# Nanobody mutations against a Spirochaetaceae Sel1 repeat protein

This site on a Sel1 repeat family protein from Spirochaetaceae presents two kinds of chemistry at once. Its helices expose a tryptophan and several aliphatic side chains, while a neighbouring loop offers backbone and amide groups, with charged residues close by. A binder has to cover the greasy surface without stranding the polar groups.

Target sequence: MVDNNKKKTIFNIIPEEGFIKIPKTGSVVVSSGDRVVLVRKANELMNKKDYNGAKRIYLAIEYSAGLIRLGDYYENNGNTLEALKMYKAAKAQAKLENISKKMADVLRVWLKS

Starting nanobody: QVQLVESGGGVVQAGGSLRLSCAASGSNYNPFEMAWYRQAPGNVRRLVAAILTILGITNYEDSVRGRFTISRDNAENTVSLQMNSLKPEDTAIYYCNVNTLDELAKGGGGSWGQGTQVTVSS

Folding the sequences together gives this model.
Amino acid sequence: MVDNNKKKTIFNIIPEEGFIKIPKTGSVVVSSGDRVVLVRKANELMNKKDYNGAKRIYLAIEYSAGLIRLGDYYENNGNTLEALKMYKAAKAQAKLENISKKMADVLRVWLKS
Amino acid sequence: QVQLVESGGGVVQAGGSLRLSCAASGSNYNPFEMAWYRQAPGNVRRLVAAILTILGITNYEDSVRGRFTISRDNAENTVSLQMNSLKPEDTAIYYCNVNTLDELAKGGGGSWGQGTQVTVSS
Repeated sequence: MVDNNKKKTIFNIIPEEGFIKIPKTGSVVVSSGDRVVLVRKANELMNKKDYNGAKRIYLAIEYSAGLIRLGDYYENNGNTLEALKMYKAAKAQAKLENISKKMADVLRVWLKS
Repeated sequence: QVQLVESGGGVVQAGGSLRLSCAASGSNYNPFEMAWYRQAPGNVRRLVAAILTILGITNYEDSVRGRFTISRDNAENTVSLQMNSLKPEDTAIYYCNVNTLDELAKGGGGSWGQGTQVTVSS
């Protein structure tokens, strides 16, 4: 019996048109060739400034380099929350520690008032 | 580049209420701290209330604690200041200020609104 969660995941990962050829037997597993295609598509979306589209693909395939690139984008544009979400998904411990230290420093000042 | 749009200032009698609002434009901008400052004639600009956006922690100047409430609309990138039980001493120009985490780590400053006048008559 096909897992409904796996069906939803495949449907959410694959754009309507360009990636239908990727799923095999209803599995979430992405072959190394299919992964390369998805990485290229997500990088293309990044270059076109479609950050939400790129985010969906990078999260779906757990592409750490792309997620870190998004995290850096959000941090540089003053969006700490989204940066944290991206770095967490990428398991980018050094990035998370840097933000956490900045937050702790701000809190230290705040709590003295 | 962030732009701040303030509204809600005006003239009110003592004991009355006003609600100030400040919207930070810039669709991907999500500041780490949003604050209201005020400046009375002949005085320096002073913090009134602030909120840390991710943590939801608030801070108030002692003279407004219990009368003013700062709040943030998570969906709208908007900060509001509900001002109740207004006193003539609250008369000032009120300024919206926002900071990213990086700006706070570098000593603050951030971005400022143009200010909105609040006048409380006796």

Numbering is sequential along each chain and follows no antibody scheme. All structures here are computer models, and every binding effect is predicted from them rather than measured. Mutations are always in the binder, and each mutant is built on the working design, initially the starting nanobody.

Mutant 1. N30->L and L52->N alter a CDR1 asparagine that hydrogen-bonds to target G78 and N79, and a CDR2 leucine resting on target W110. The model expects binding to fall sharply. No reliable pose emerges. Swapping polar and nonpolar character at both sites probably mismatches them, though neither mutation can be blamed alone.

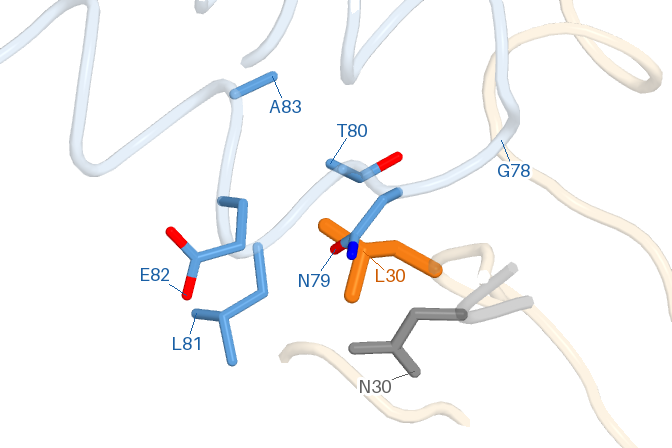
N30->L overlaid on the earlier pose near target G78 and N79, with the old side chain gray, the new one orange and target residues blue. Throughout, dashed lines are the polar contacts of just the one model drawn; the text counts only contacts that most of the models share.

Mutant 2. N30->V changes only the asparagine bonded to target G78 and N79. Carrying it, the nanobody is probably a weaker binder than the working design. Valine still touches target N79, but the hydrogen bond is gone and its backbone pairs with target N77 instead of G78. Binder N28 also loses its backbone bond to N79, suggesting that the branched side chain shifts the loop.

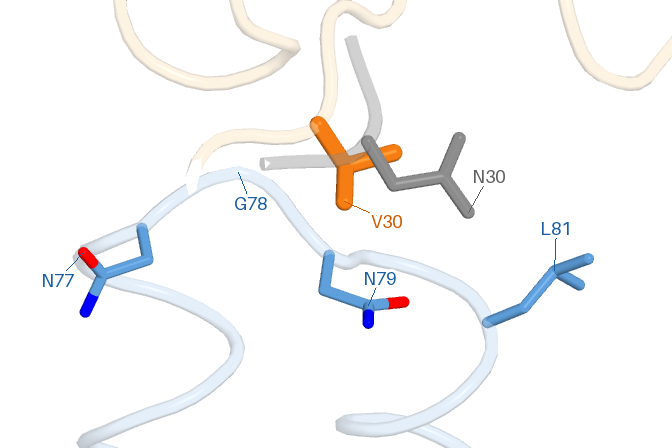
N30->V beside target N77, G78 and N79.

Mutant 3. Y29->E replaces a tyrosine that grazes target N77 and G78, and N30->G removes the side chain lying on target N79. The pair is predicted to reduce affinity. Both new residues only skim the target, and hydrogen bonds from binder N28 and N59 disappear. Glycine may loosen CDR1, although the added charge could also contribute.

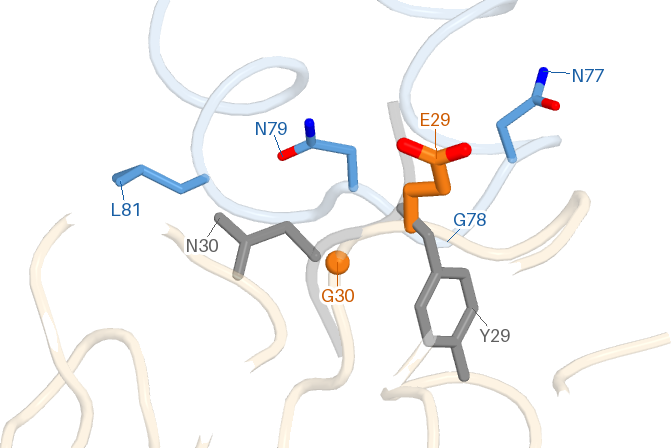
Y29->E and N30->G near target N77, G78 and N79.

Mutant 4. P31->Q, L52->W and I54->T change residues that respectively brush target G78, lie on W110, and contact T80 and L81. Predicted binding versus the working design: much weaker. The model cannot place this binder with confidence. Lost proline rigidity, crowding and reduced hydrophobic contact are all possible causes.

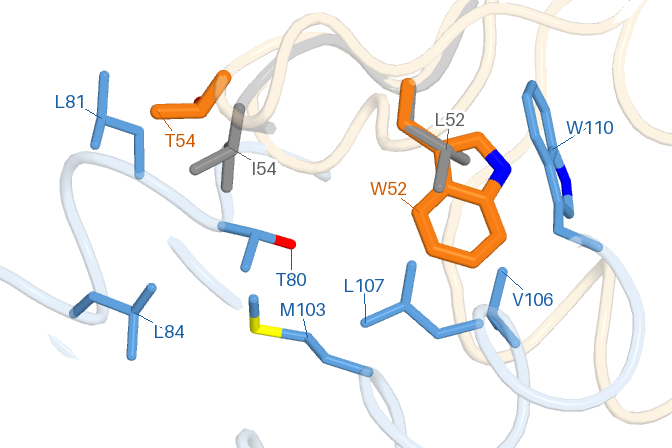
L52->W and I54->T overlaid on the earlier pose, with target T80, L81 and W110.

Mutant 5. F32->W enlarges the ring on target M103 and V106. It comes with L52->H and N59->R, at positions that touch target W110, with N59 also bonding to target S113. In the model, this mutant performs far worse than the working design. Its pose is uncertain, but extra bulk and polarity may suit this hydrophobic face poorly.

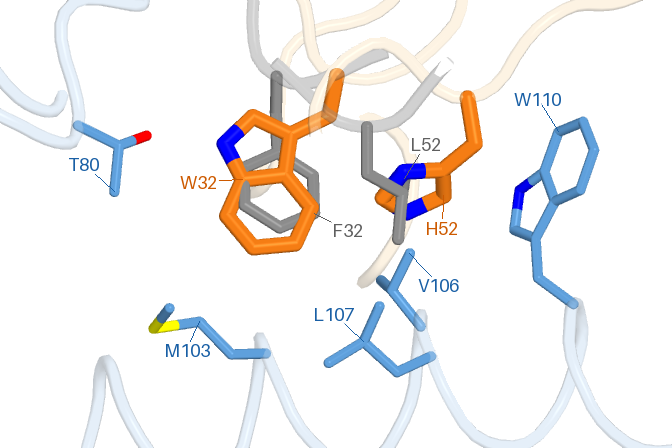
F32->W and L52->H with target M103, V106 and W110.

Mutant 6. A50->W, T58->M and T100->Y enlarge an alanine against target W110, a threonine just reaching that ring, and a threonine on target G78. Binding is expected to drop steeply. No dependable complex results, perhaps because the larger side chains lack room.

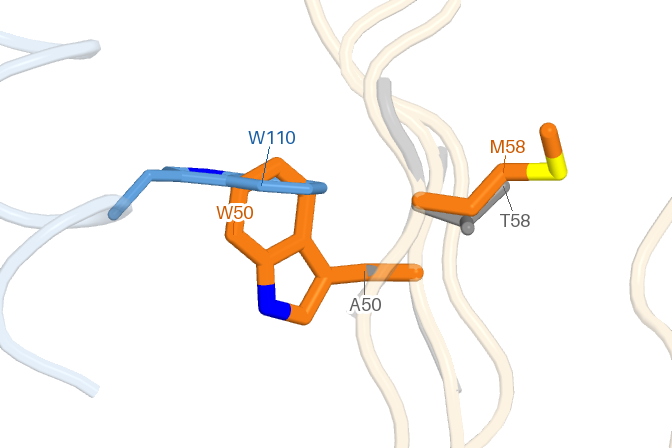
A50->W and T58->M overlaid on the earlier pose beside target W110.

Mutant 7. F32->G removes the ring on target M103 and V106, T58->S trims a marginal neighbour of target W110, and D102->N neutralizes a CDR3 aspartate that forms a salt bridge with target K102 near target E75. With these, the nanobody is probably a far weaker binder. The pose is unresolved. Losing the ring is a plausible cause, but it is not tested separately.

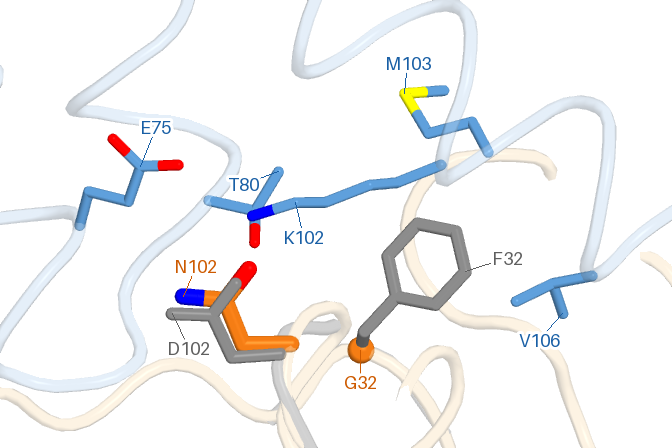
D102->N and F32->G overlaid on the earlier pose, with target E75, K102, M103 and V106.

Mutant 8. N28->G removes an asparagine bonded to target Y73 and N79, while E33->M replaces a glutamate bonded to target W110. Together they lower the computed affinity. Glycine merely grazes target N77, and methionine touches W110 without a hydrogen bond. Binder N30 loses its bond to target G78 and binder F32 leaves target V106, which suggests a generally looser CDR1.

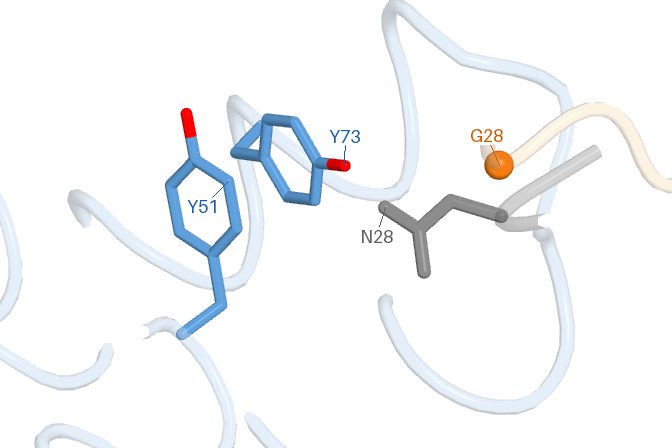
N28->G near target Y51 and Y73.

Mutant 9. L55->W enlarges a CDR2 leucine on target L107, and D102->N neutralizes the aspartate near target K102 and E75. Modelled binding versus the working design: stronger. Tryptophan spans target M103 and L107, and asparagine hydrogen-bonds to K102, although binder I54 leaves target T80 and L81. Wider hydrophobic coverage, relief of repulsion from E75, or both could explain the gain. Both mutations are carried forward.

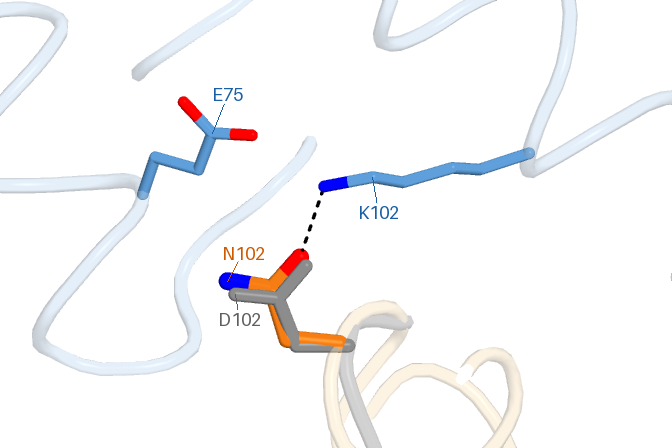
D102->N with target E75 and K102.

Mutant 10. L52->V shortens the leucine, which now touches target V106 as well as W110. This mutant is predicted to bind far worse than the working design. Valine keeps only the W110 contact. Since both side chains are aliphatic, reach and shape seem to matter here beyond hydrophobicity.

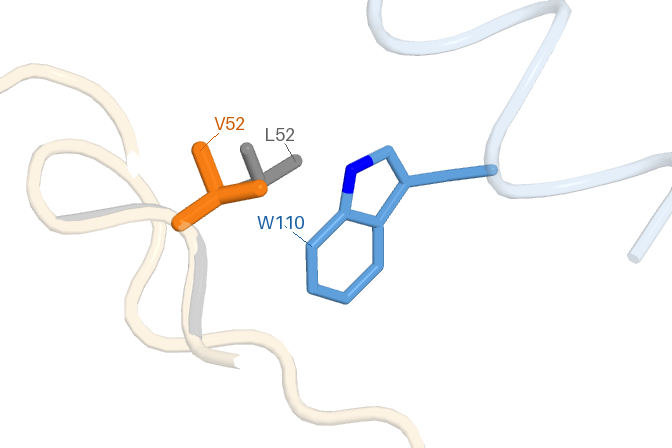
L52->V beside target W110, with the old binder overlaid on the new pose.

Mutant 11. I57->Q puts an amide in place of a CDR2 isoleucine lying against target W110. The model expects binding to fall. Glutamine still meets the ring, but binder L52 loses target V106. A flexible polar side chain probably makes a poorer partner for this part of the indole.

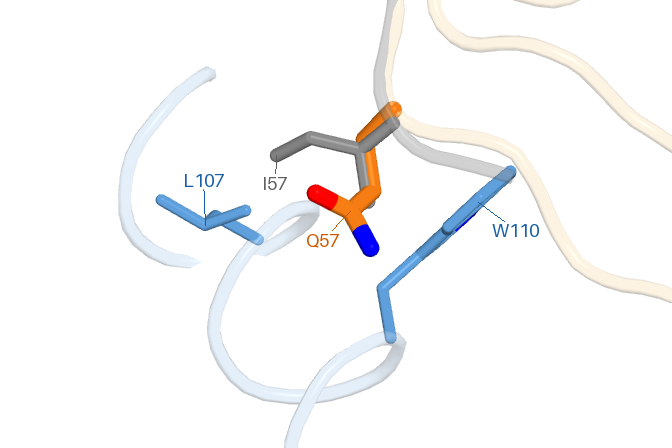
I57->Q with target L107 and W110.

Mutant 12. L52->F makes the contact with target V106 and W110 aromatic, and T58->L changes a residue at the fringe of W110. Carrying both, the nanobody probably binds much more weakly. No trustworthy pose is found. The rigid ring may fit badly where leucine sat, though position 58 could share responsibility.

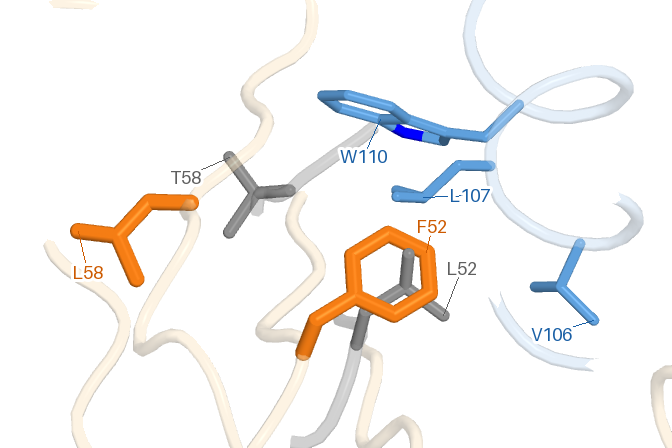
L52->F and T58->L near target V106, L107 and W110.

Mutant 13. N28->I replaces the asparagine that hydrogen-bonds to target Y73, lies against Y73 and Y74, and makes a backbone bond with N79. The mutation enhances predicted affinity. Isoleucine gives up the Y73 hydrogen bond but rests on target Y73 and N77 and keeps the backbone bond, while binder I54 regains target L81. Nonpolar contact with the tyrosine appears to serve better than the amide did. I28 joins the working design.

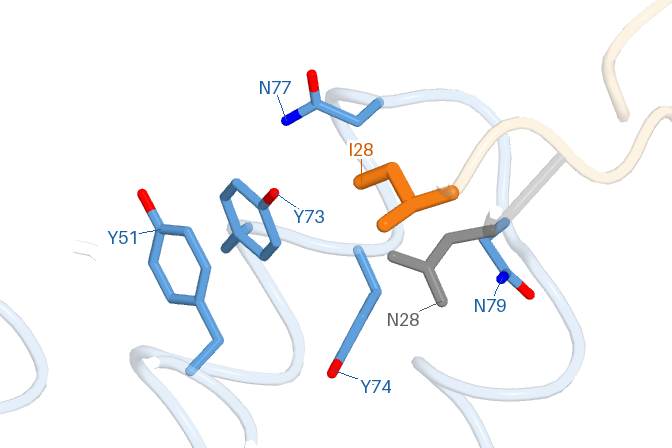
N28->I among target Y73, Y74, N77 and N79.

Mutant 14. L101->Y changes a CDR3 leucine nestled among target T80, K102 and M103. Expected binding versus the working design: far weaker. The model settles on no clear pose, possibly because the long phenol cannot fit the leucine's space.

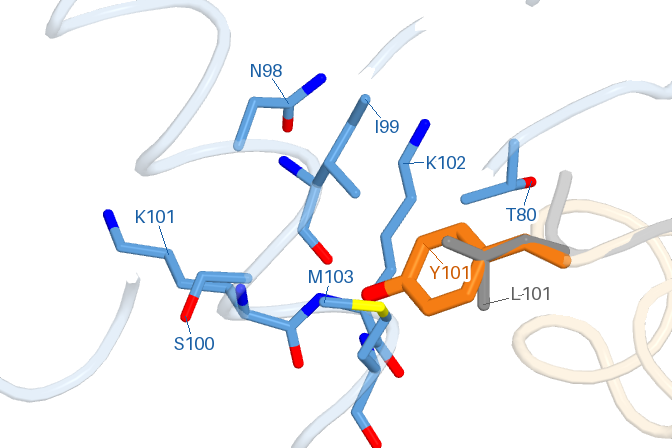
L101->Y overlaid on the earlier pose, with target T80, I99, K102 and M103.

Mutant 15. F32->H alters the ring on target T80, M103 and V106, and L104->F enlarges a CDR3 leucine on target V106. By prediction, this mutant performs much worse than the working design. Its contacts cannot be assigned reliably. Either a polar ring on a greasy patch or crowding around V106 could be responsible.

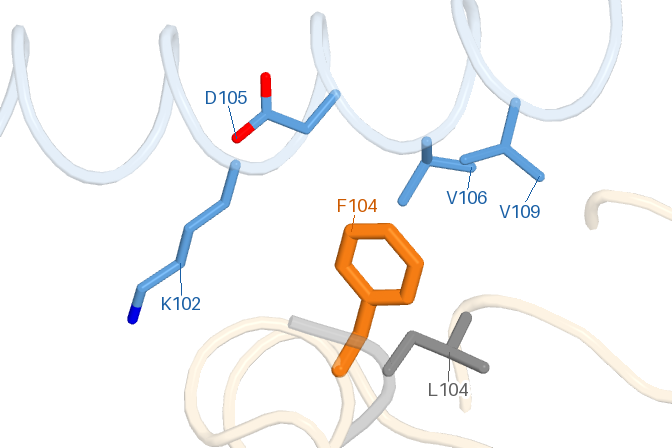
L104->F near target K102, D105, V106 and V109.

Mutant 16. L101->D puts a carboxylate in place of the leucine touching target T80, K102 and M103. The model expects a large loss of binding. No convincing pose remains. Even with a lysine nearby, burying a charge and giving up leucine's close fit probably costs too much.

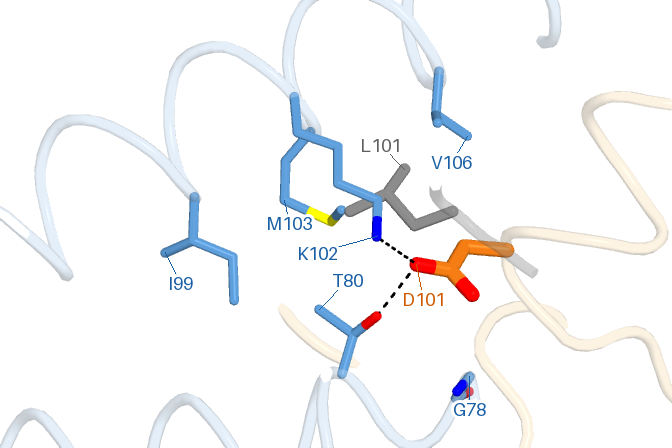
L101->D with target T80, K102, M103 and V106.

Mutant 17. E33->R reverses the charge of the glutamate bonded to target W110, N59->Q lengthens an amide touching that same residue, and A105->V enlarges an alanine on target K102. With all three, the nanobody is probably a stronger binder. Glutamine hydrogen-bonds to target S113 and the W110 backbone, arginine hardly reaches W110, and valine stays on K102. Binder L101 also gains target V106. The glutamine's reach is an attractive explanation, but its effect is not isolated. All three mutations are kept.

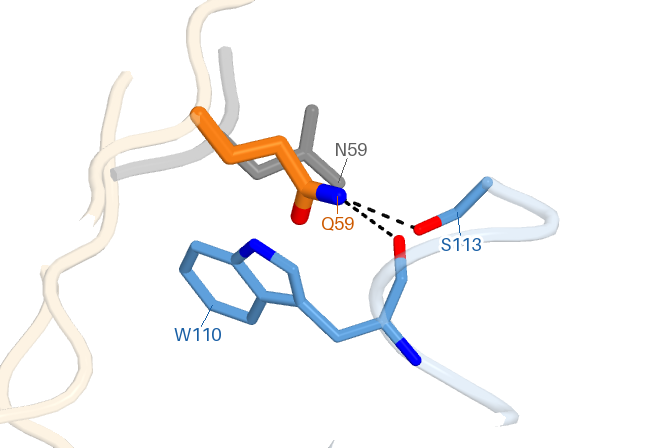
N59->Q with target W110 and S113.

Mutant 18. N30->T changes the asparagine on target G78 and N79. W55->V shrinks the tryptophan that now covers target I13, M103 and L107 and bonds to the I13 backbone. L101->M replaces the leucine on target K102, M103 and V106. The combination greatly reduces predicted affinity. With no secure pose the cause is unclear, though losing the broad indole surface may contribute.

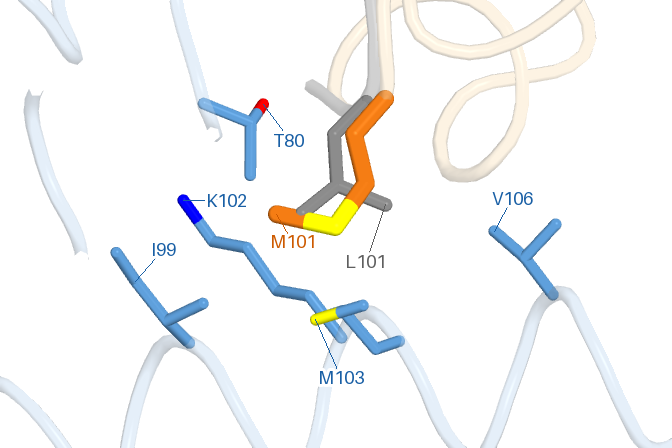
L101->M among target K102, M103 and V106.

Mutant 19. L52->W, on its own, enlarges the leucine against target W110. Computed binding versus the working design: much weaker. Tryptophan touches target V106 and W110, and new contacts appear elsewhere, including a backbone hydrogen bond between binder L104 and W110. However, binder I28, N30 and F32 lose interactions with target N77, G78 and V106, respectively. The bulky ring may displace CDR1, but the contacts alone do not explain so large a drop.

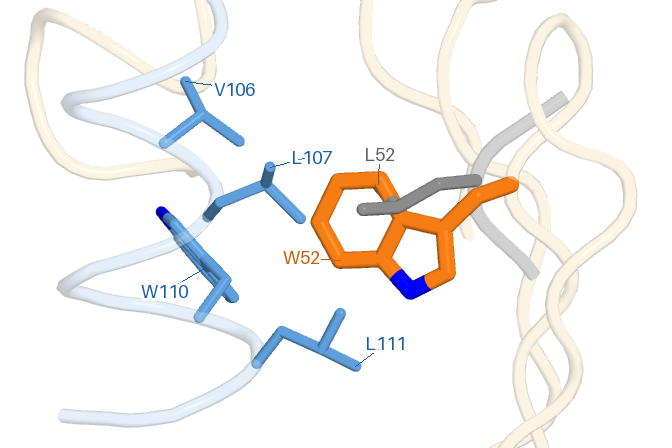
L52->W with target V106, L107 and W110.

The best design overall is mutant 17, which carries N28->I, E33->R, L55->W, N59->Q, D102->N and A105->V. It is predicted to bind far better than the starting nanobody, and its interface is modelled with confidence.

Final sequence: QVQLVESGGGVVQAGGSLRLSCAASGSIYNPFRMAWYRQAPGNVRRLVAAILTIWGITQYEDSVRGRFTISRDNAENTVSLQMNSLKPEDTAIYYCNVNTLNELVKGGGGSWGQGTQVTVSS

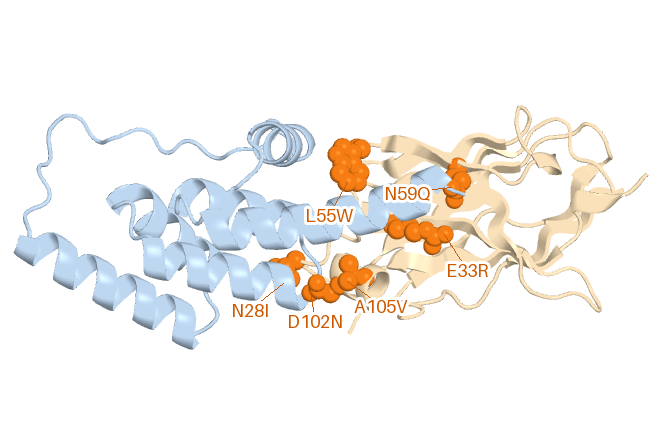
The final complex, with the target pale blue, the binder pale orange and side chains that differ from the start as orange spheres.

Against this target, the predictions favor closely fitted hydrophobic cover for target M103, V106, L107 and W110, supplied by binder F32, A50, L52, W55, I57, L101 and L104. The clearest evidence concerns leucine: position 52 tolerates neither smaller valine nor larger tryptophan, and position 101 accepts neither tyrosine nor aspartate. Position 57 prefers isoleucine to a polar amide. At the target's Y73 to N79 edge, the models favor a nonpolar binder I28 on the tyrosine and a retained binder N30, with backbone hydrogen bonds to the loop intact.

They also favor a broad indole at binder position 55, a neutral amide at 102 near target E75 and K102, and a longer amide at 59 reaching target S113. These gains, like any from binder R33 and V105, are seen only in combinations. The changes to avoid, on these predictions, are resizing the fitted leucines, putting polar groups into the hydrophobic core of the interface, and probably stripping CDR1 contacts down to glycine.